Biochemist: The target is a zinc-binding dehydrogenase family oxidoreductase from Rothia.

Target sequence: MLIHAGAGGVGHLAIQLALNAGATVYATASEKNRDFIQSLGAEFIDYTTQDFRQVLGSTLDVVLNSTGAQTFIDSLDVLVPGGRIVTLTSPDPLETARERGFTAEWLTVHPDRYQLGEIARLMSLGIVKVHVDQTFPLEQAAKAHELVGSRHVRGKVVLVP

Starting minibinder: SDDEIIEAEIEELIENMENEELKEYGKELWKFMKEEGVSARMSKVLIKFYVEYAKNSPEISPEQIFSDTVQAVKVYIFIFMH

Backbone model:
């Protein structure tokens, strides 16, 4: 399995989960993250000095991409026939992967089931104090399945009546 | 059964968290995994990773730790539960 951005929040969890499931894991990151990724038990690839396609060839069953669409497209070259690729960032490259015979999926956190319900519960318990970092219209925040890729919002989401 | 013992251990791992927000998110994470049919054994592994992530990342909000962990669980379900 190849995991791009293996030192990221999702990436480092995905490495540990895949290793626990018995997979061989390769992870891309910059050199400063080598020791961290190797400490998790993954094979390290420095994407700034190595071409992961040349390192791996068409040998892998699964790719997890948390980065841009070009990295997703390039990752198709490391999949075996009928391989699987998952993106966390955008649905845009999915059709290209499917046309080449791969299974491709965009996986997102479902905000209105887990985030909005959880925020409302924590607010009712008096646990959450809210800092508004951005202003969202209520219907856009409530429809946050379109906002799943917006993980850069600082502070807590506030539902304004 | 062995599942009942593991489930009690999951509850203990979550209850031992010092931050109340992380504890409440941990309960929701476990509820999500149960609803998706993740085994008790694997749910314990996922909860351990959630707890360690929170412990090692005090600068990251409880909400972001939960969101990242839910995303990792969805990746696990898609790749390893089919």
């Amino acid at each position: 399995m190849l995991i791009h951005a293996g030192a990221g929040g999702v990436g480092h969890l995905a490495i540990q989960l895949a290793l626990n499931a018995g997979a061989t894991v390769y992870a891309t990151a910059s050199e400063k993250n080598r020791d961290f990724i190797q400490s998790l038990g993954a094979e390290f690839i420095d994407y700034t000095t190595q071409d992961f396609r040349q390192v791996l060839g068409s040998t892998l069953d699964v790719v997890l991409n948390s980065t841009g669409a070009q990295t997703f497209i390039d990752s198709l070259d490391v999949l075996v026939p009928g391989g699987r690729i998952v993106t966390l960032t955008s649905p845009d490259p999915l059709e290209t992967a499917r046309e080449r015979g791969f299974t491709a999926e965009w996986l997102t956190v479902h905000p209105d089931r887990y985030q909005l319900g959880e925020i409302a519960r924590l607010m009712s318990l008096g646990i959450v104090k809210v800092h508004v970092d951005q202003t969202f219209p209520l219907e856009q925040a409530a429809k946050a399945h379109e906002l799943v890729g917006s993980r850069h919002v600082r502070g807590k989401v506030v539902l304004v009546p | 059964s062995d599942d009942e013992i593991i489930e009690a251990e999951i509850e203990e791992l979550i209850e031992n968290m010092e931050n109340e927000e992380l504890k409440e998110y941990g309960k929701e994470l476990w509820k999500f995994m149960k609803e998706e049919g993740v085994s008790a054994r694997m749910s314990k592994v996922l909860i351990k990773f959630y707890v360690e992530y929170a412990k090692n990342s005090p600068e990251i909000s409880p909400e972001q730790i939960f969101s990242d962990t839910v995303q990792a669980v969805k990746v696990y379900i898609f790749i390893f539960m089919h």

Structural biologist: All structures and binding outcomes here are computational estimates, and none has been measured.

Biochemist: What does glycine in place of the binder's Asp68 do?

Structural biologist: That candidate is inferior by the score. Asp68, on helix 4, rests against target Gly9 and Val10; with glycine, the binder cannot be placed reliably. Lost contact or a looser helix could be responsible.

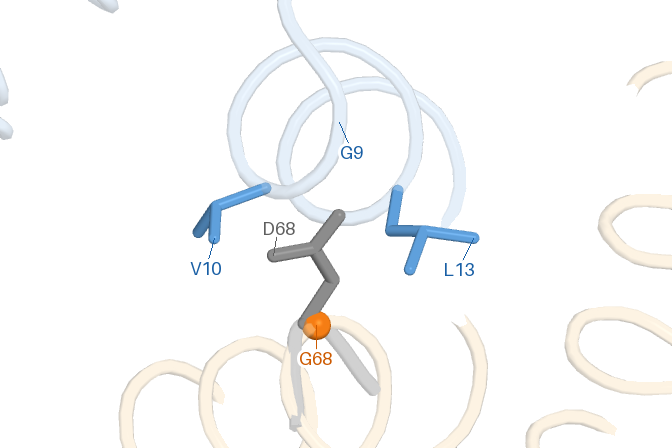
Glycine in place of Asp68, overlaid near target Gly9, Val10 and Leu13, with old side chains gray, new ones orange and target residues blue. Dashes in these pictures mark polar contacts in a single prediction; the text goes by what most predictions agree on, which may be fewer bonds.

Biochemist: And alanine in place of Phe78?

Structural biologist: Also inferior. Phe78 lies against target Val86 and Glu105, while its backbone hydrogen-bonds to Arg84. Alanine leaves the docking uncertain, suggesting that the ring helps seat helix 4.

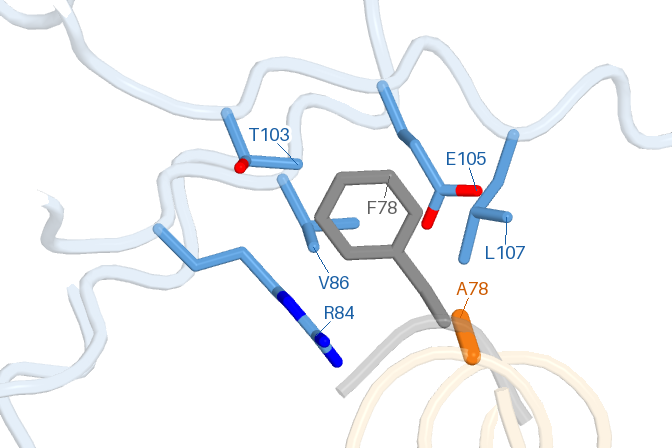
Alanine in place of Phe78, beside target Arg84, Val86 and Glu105.

Biochemist: How about leucine in place of Phe49?

Structural biologist: Superior by the score, so it becomes the incumbent, the design that further swaps build on. Both side chains reach target Gln16 and Leu17 from helix 3, but the binder shifts, losing contacts from its Tyr25 and Val70 to target Glu118 and Val109. The smaller hydrophobic group may fit more comfortably.

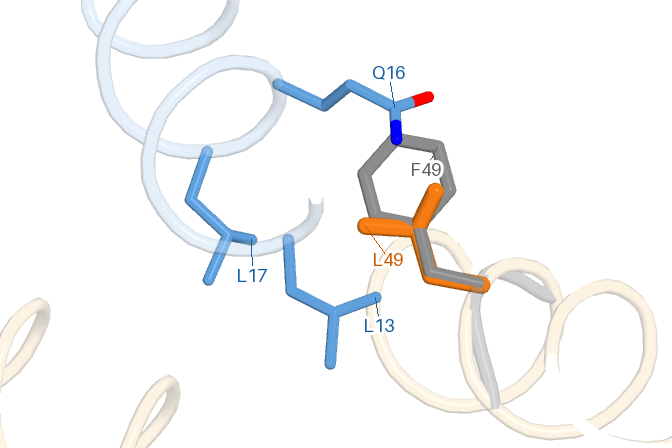
Leucine in place of Phe49, overlaid near target Leu13, Gln16 and Leu17.

Biochemist: Phenylalanine in place of Tyr76?

Structural biologist: This is inferior to the incumbent. Either ring touches target Leu17, although the binder moves when the hydroxyl goes. That shared contact doesn't explain the loss.

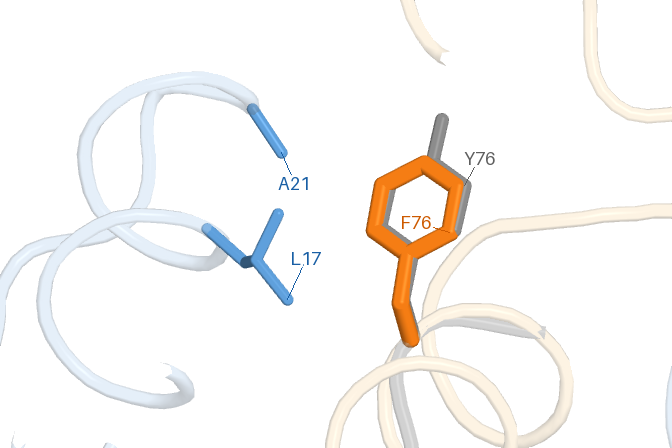
Phenylalanine in place of Tyr76, overlaid near target Leu17 and Ala21.

Biochemist: What about tryptophan in place of Thr69, with glutamate in place of Phe80?

Structural biologist: Far inferior by the score. Thr69 only grazes target Leu13, while Phe80 sits against target Ala18 and Ala21; after the swaps, no dependable arrangement emerges. Tryptophan might crowd the interface, or glutamate might put charge on a nonpolar patch, but their effects aren't separated.

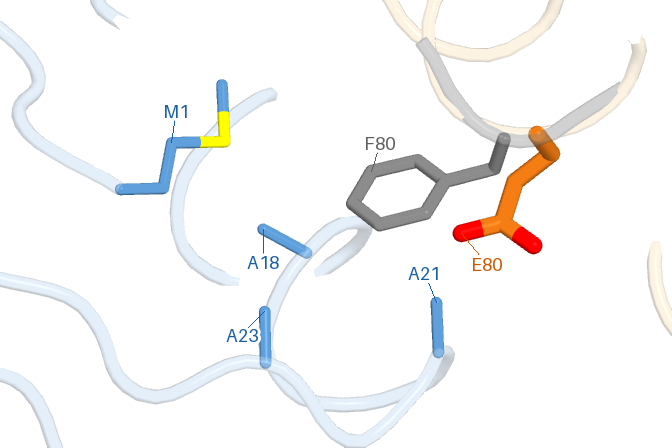
Glutamate in place of Phe80, overlaid near target Met1, Ala18, Ala21 and Ala23.

Biochemist: Methionine in place of Gln71, with threonine in place of Ile79?

Structural biologist: The pair is far superior and makes the new incumbent. Gln71 meets target Val10 and Val109; methionine keeps these and adds Leu88, Leu107 and Thr108. Thr79 retains isoleucine's contacts with target Met1 and Val62 and its backbone hydrogen bond to Arg84. The binder also shifts, bringing its Val45 against target Asn20. A flexible, nonpolar methionine plausibly suits that largely hydrophobic pocket, though neither swap can be credited alone.

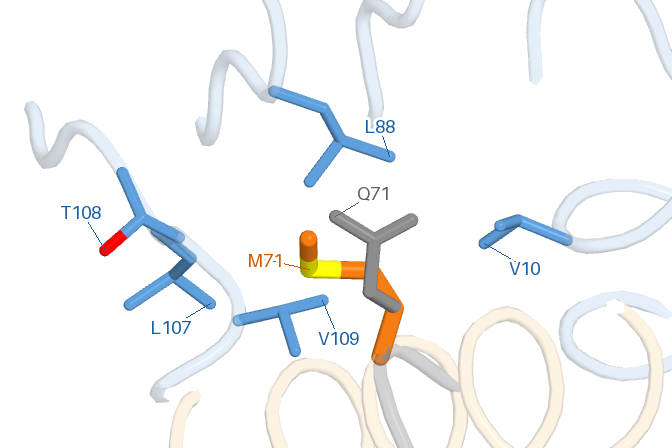
Methionine in place of Gln71, overlaid near target Val10, Leu88, Leu107 and Val109.

Biochemist: Glutamate in place of Asp68, plus phenylalanine in place of Met71?

Structural biologist: By the score, that is inferior. Glutamate still meets target Gly9 and Val10, while phenylalanine keeps methionine's partners except target Leu107. The rigid ring may fit less well, or the longer acid may be at fault.

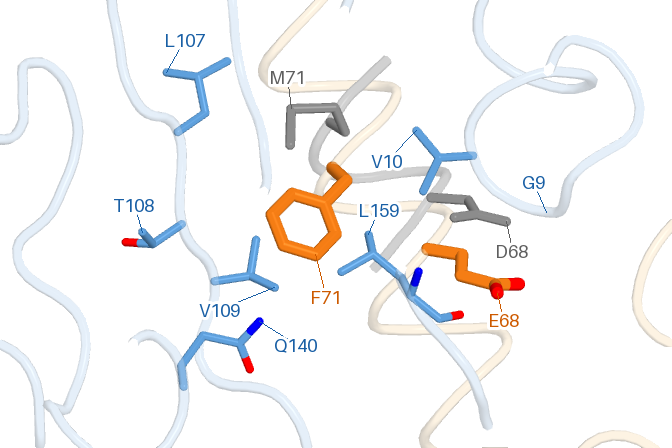
Glutamate in place of Asp68 and phenylalanine in place of Met71, near target Gly9, Val10 and Leu107.

Biochemist: What happens with lysine in place of Glu21?

Structural biologist: It comes out about level, so the incumbent stays. Glu21 sits near the like-charged target Glu118, whereas lysine finds no lasting partner. Binder Phe78 gains target Thr103, without evident benefit.

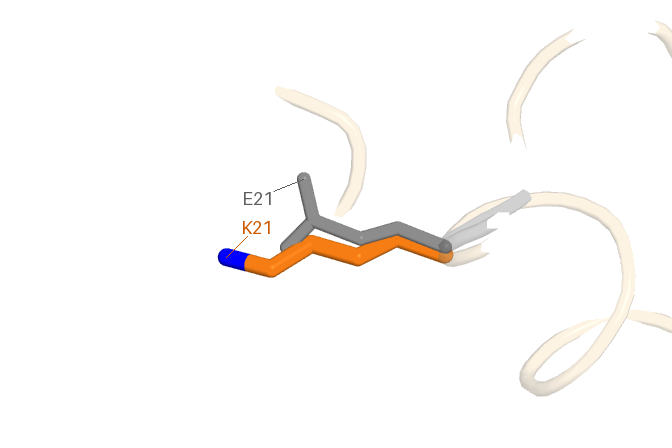
Lysine in place of Glu21, overlaid, with no target residue close enough to draw.

Biochemist: Aspartate in place of Glu63, and tyrosine in place of Phe66?

Structural biologist: Essentially a tie, and neither is kept. Neither acid engages the target steadily, and tyrosine loses Phe66's contact with target Tyr114. Gains elsewhere may compensate: binder Arg41 hydrogen-bonds to the target's Asn20 backbone, and Phe78 reaches target Thr103.

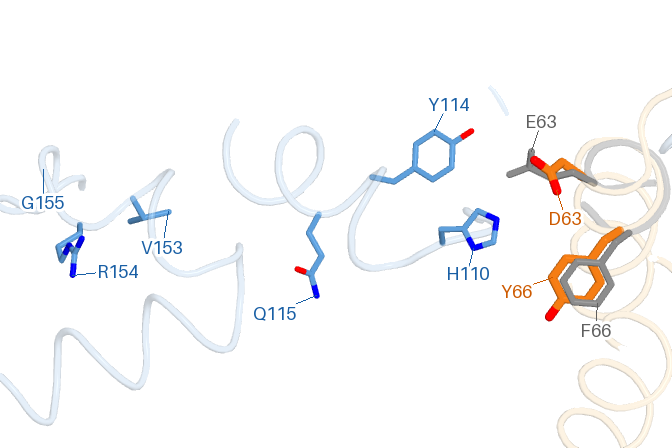
Aspartate in place of Glu63 and tyrosine in place of Phe66, near target His110, Tyr114 and Gln115.

Biochemist: Tryptophan in place of Glu35, with tyrosine in place of Glu63?

Structural biologist: The score hardly moves, so the incumbent stands. Glu35's salt bridge to target Arg113 disappears, neither aromatic settles on the target, and binder Lys74 picks up target Pro111. The bridge seems dispensable here.

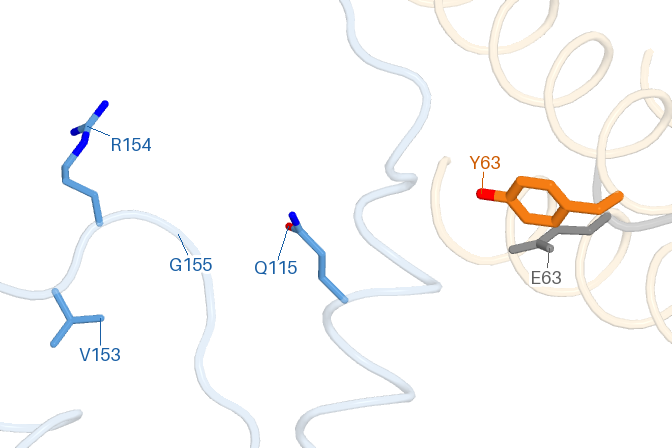
Tyrosine in place of Glu63, near target Gln115, Val153 and Arg154.

Biochemist: Alanine in place of Glu20, and glycine in place of Ala72?

Structural biologist: That candidate is far inferior. Position 20 has no stable contact either way. Ala72 nestles against target Leu13, whereas glycine merely brushes Val10 and Leu17, though binder Phe78 gains target Thr103. Losing a methyl that fills space and supports the helix is the likelier cause, but it isn't isolated.

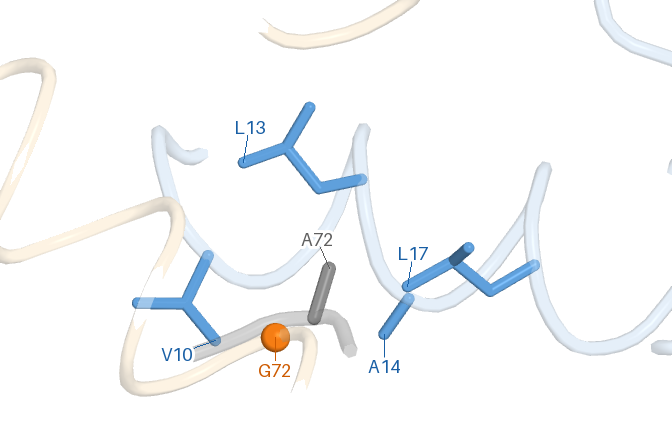
Glycine in place of Ala72, beside target Val10, Leu13 and Leu17.

Biochemist: And lysine in place of Glu63?

Structural biologist: Comparable by the score, and not retained. Unlike glutamate, lysine touches target Pro111 and forms a salt bridge with Asp112, while a shift brings binder Val70 onto target Val109. Competition from water may limit the bridge's value.

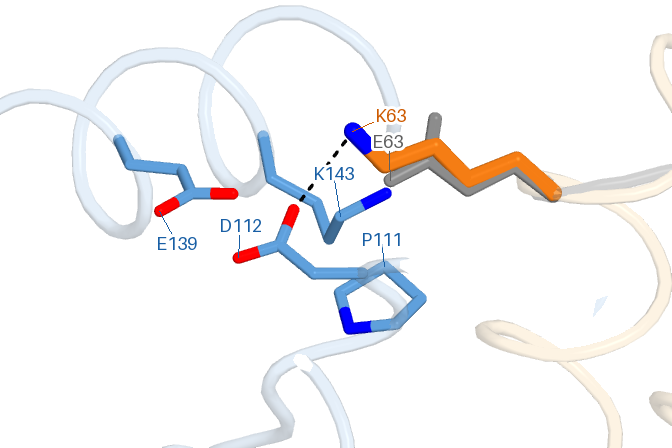
Lysine in place of Glu63, overlaid near target Pro111 and Asp112.

Biochemist: How does asparagine in place of Tyr53 fare?

Structural biologist: It proves inferior. Tyrosine leans on target His12 and Leu13; asparagine keeps Leu13 and hydrogen-bonds to His12. That bond apparently cannot replace the broad ring, even with binder Phe78 gaining target Thr103.

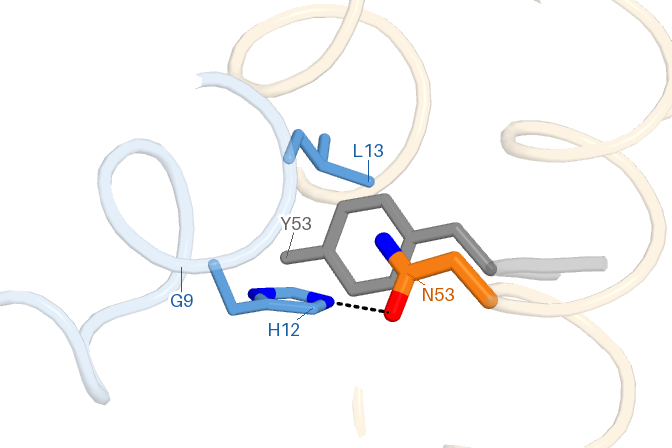
Asparagine in place of Tyr53, beside target Gly9, His12 and Leu13.

Biochemist: Phenylalanine in place of Tyr25?

Structural biologist: No real difference, so tyrosine stays. A glancing contact with target Glu118 gives way to equally faint ones with Leu116 and Gly117.

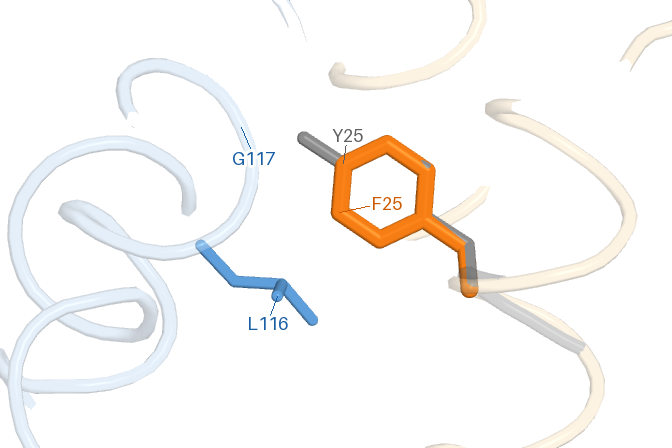
Phenylalanine in place of Tyr25, overlaid near target Leu116 and Gly117.

Biochemist: Serine in place of Lys74?

Structural biologist: It roughly matches the incumbent without displacing it. Lysine hydrogen-bonds to the target's Thr108 backbone; serine just skims target Leu107 as the binder shifts. That bond appears optional.

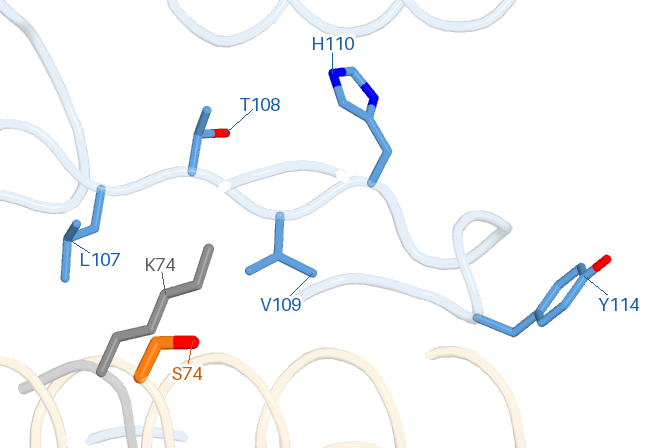
Serine in place of Lys74, near target Leu107, Thr108 and Val109.

Biochemist: Alanine in place of Leu46?

Structural biologist: Superior by the score, this becomes the incumbent. Leucine presses on target Leu17, which alanine scarcely reaches. However, binder Met42 now meets target Leu17, Tyr76 meets target Ala21, and Arg41 hydrogen-bonds to the target's Asn20 backbone. Less bulk may let these neighbors settle closer.

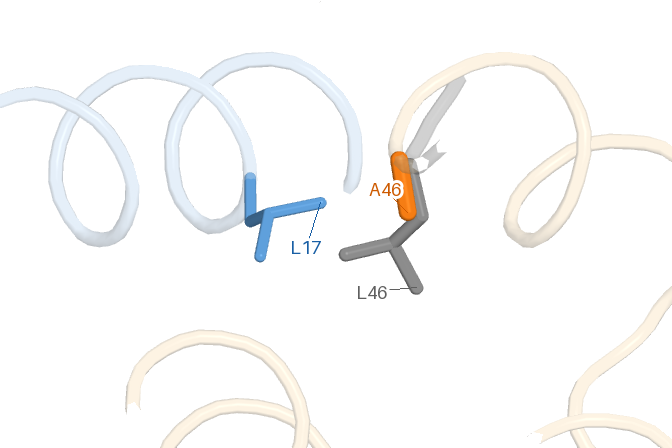
Alanine in place of Leu46, beside target Leu17.

Biochemist: Aspartate in place of Tyr25?

Structural biologist: The result is about even, and the swap is left out. Neither residue holds a consistent target contact here, which probably explains the tolerance.

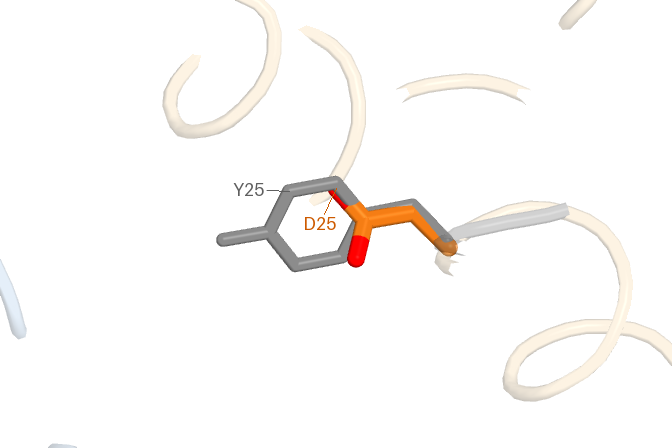
Aspartate in place of Tyr25, overlaid, with no target residue close enough to draw.

Biochemist: Which design comes out best overall?

Structural biologist: The one carrying Ala46, Leu49, Met71 and Thr79. It is far superior to the start by the score, with a confidently predicted interface.

Its sequence: SDDEIIEAEIEELIENMENEELKEYGKELWKFMKEEGVSARMSKVAIKLYVEYAKNSPEISPEQIFSDTVMAVKVYIFTFMH

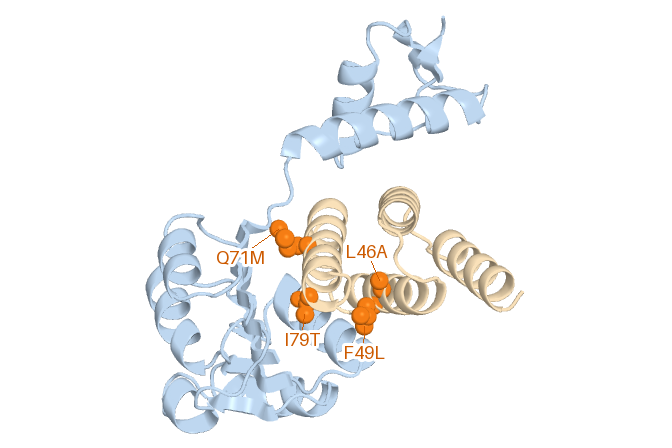
The final complex, with the target pale blue, the binder pale orange and side chains that differ from the start as orange spheres.

Biochemist: So what does this target want from a binder?

Structural biologist: The predictions favor a snug, mostly nonpolar face on helices 3 and 4. On helix 4, that means flexible Met71 among target Val10, Leu88, Leu107 and Val109, accompanied by Thr79. It also means Asp68 by target Gly9, a small Ala72 against target Leu13, Tyr76 over target Leu17, and aromatic Phe78 and Phe80 against target Val86 and Ala18, respectively. The evidence for positions 71, 72, 79 and 80 comes only from paired swaps.

On helix 3, they favor less bulk around target Leu17, with Ala46 and Leu49, while keeping Tyr53's ring against target His12. They disfavor glycine at 68, removing the rings at 53 or 78, and dropping Tyr76's hydroxyl. Glycine at 72, phenylalanine at 71, bulk at 69 and charge at 80 are also suspect. Adjusting peripheral charges makes little difference to predicted binding.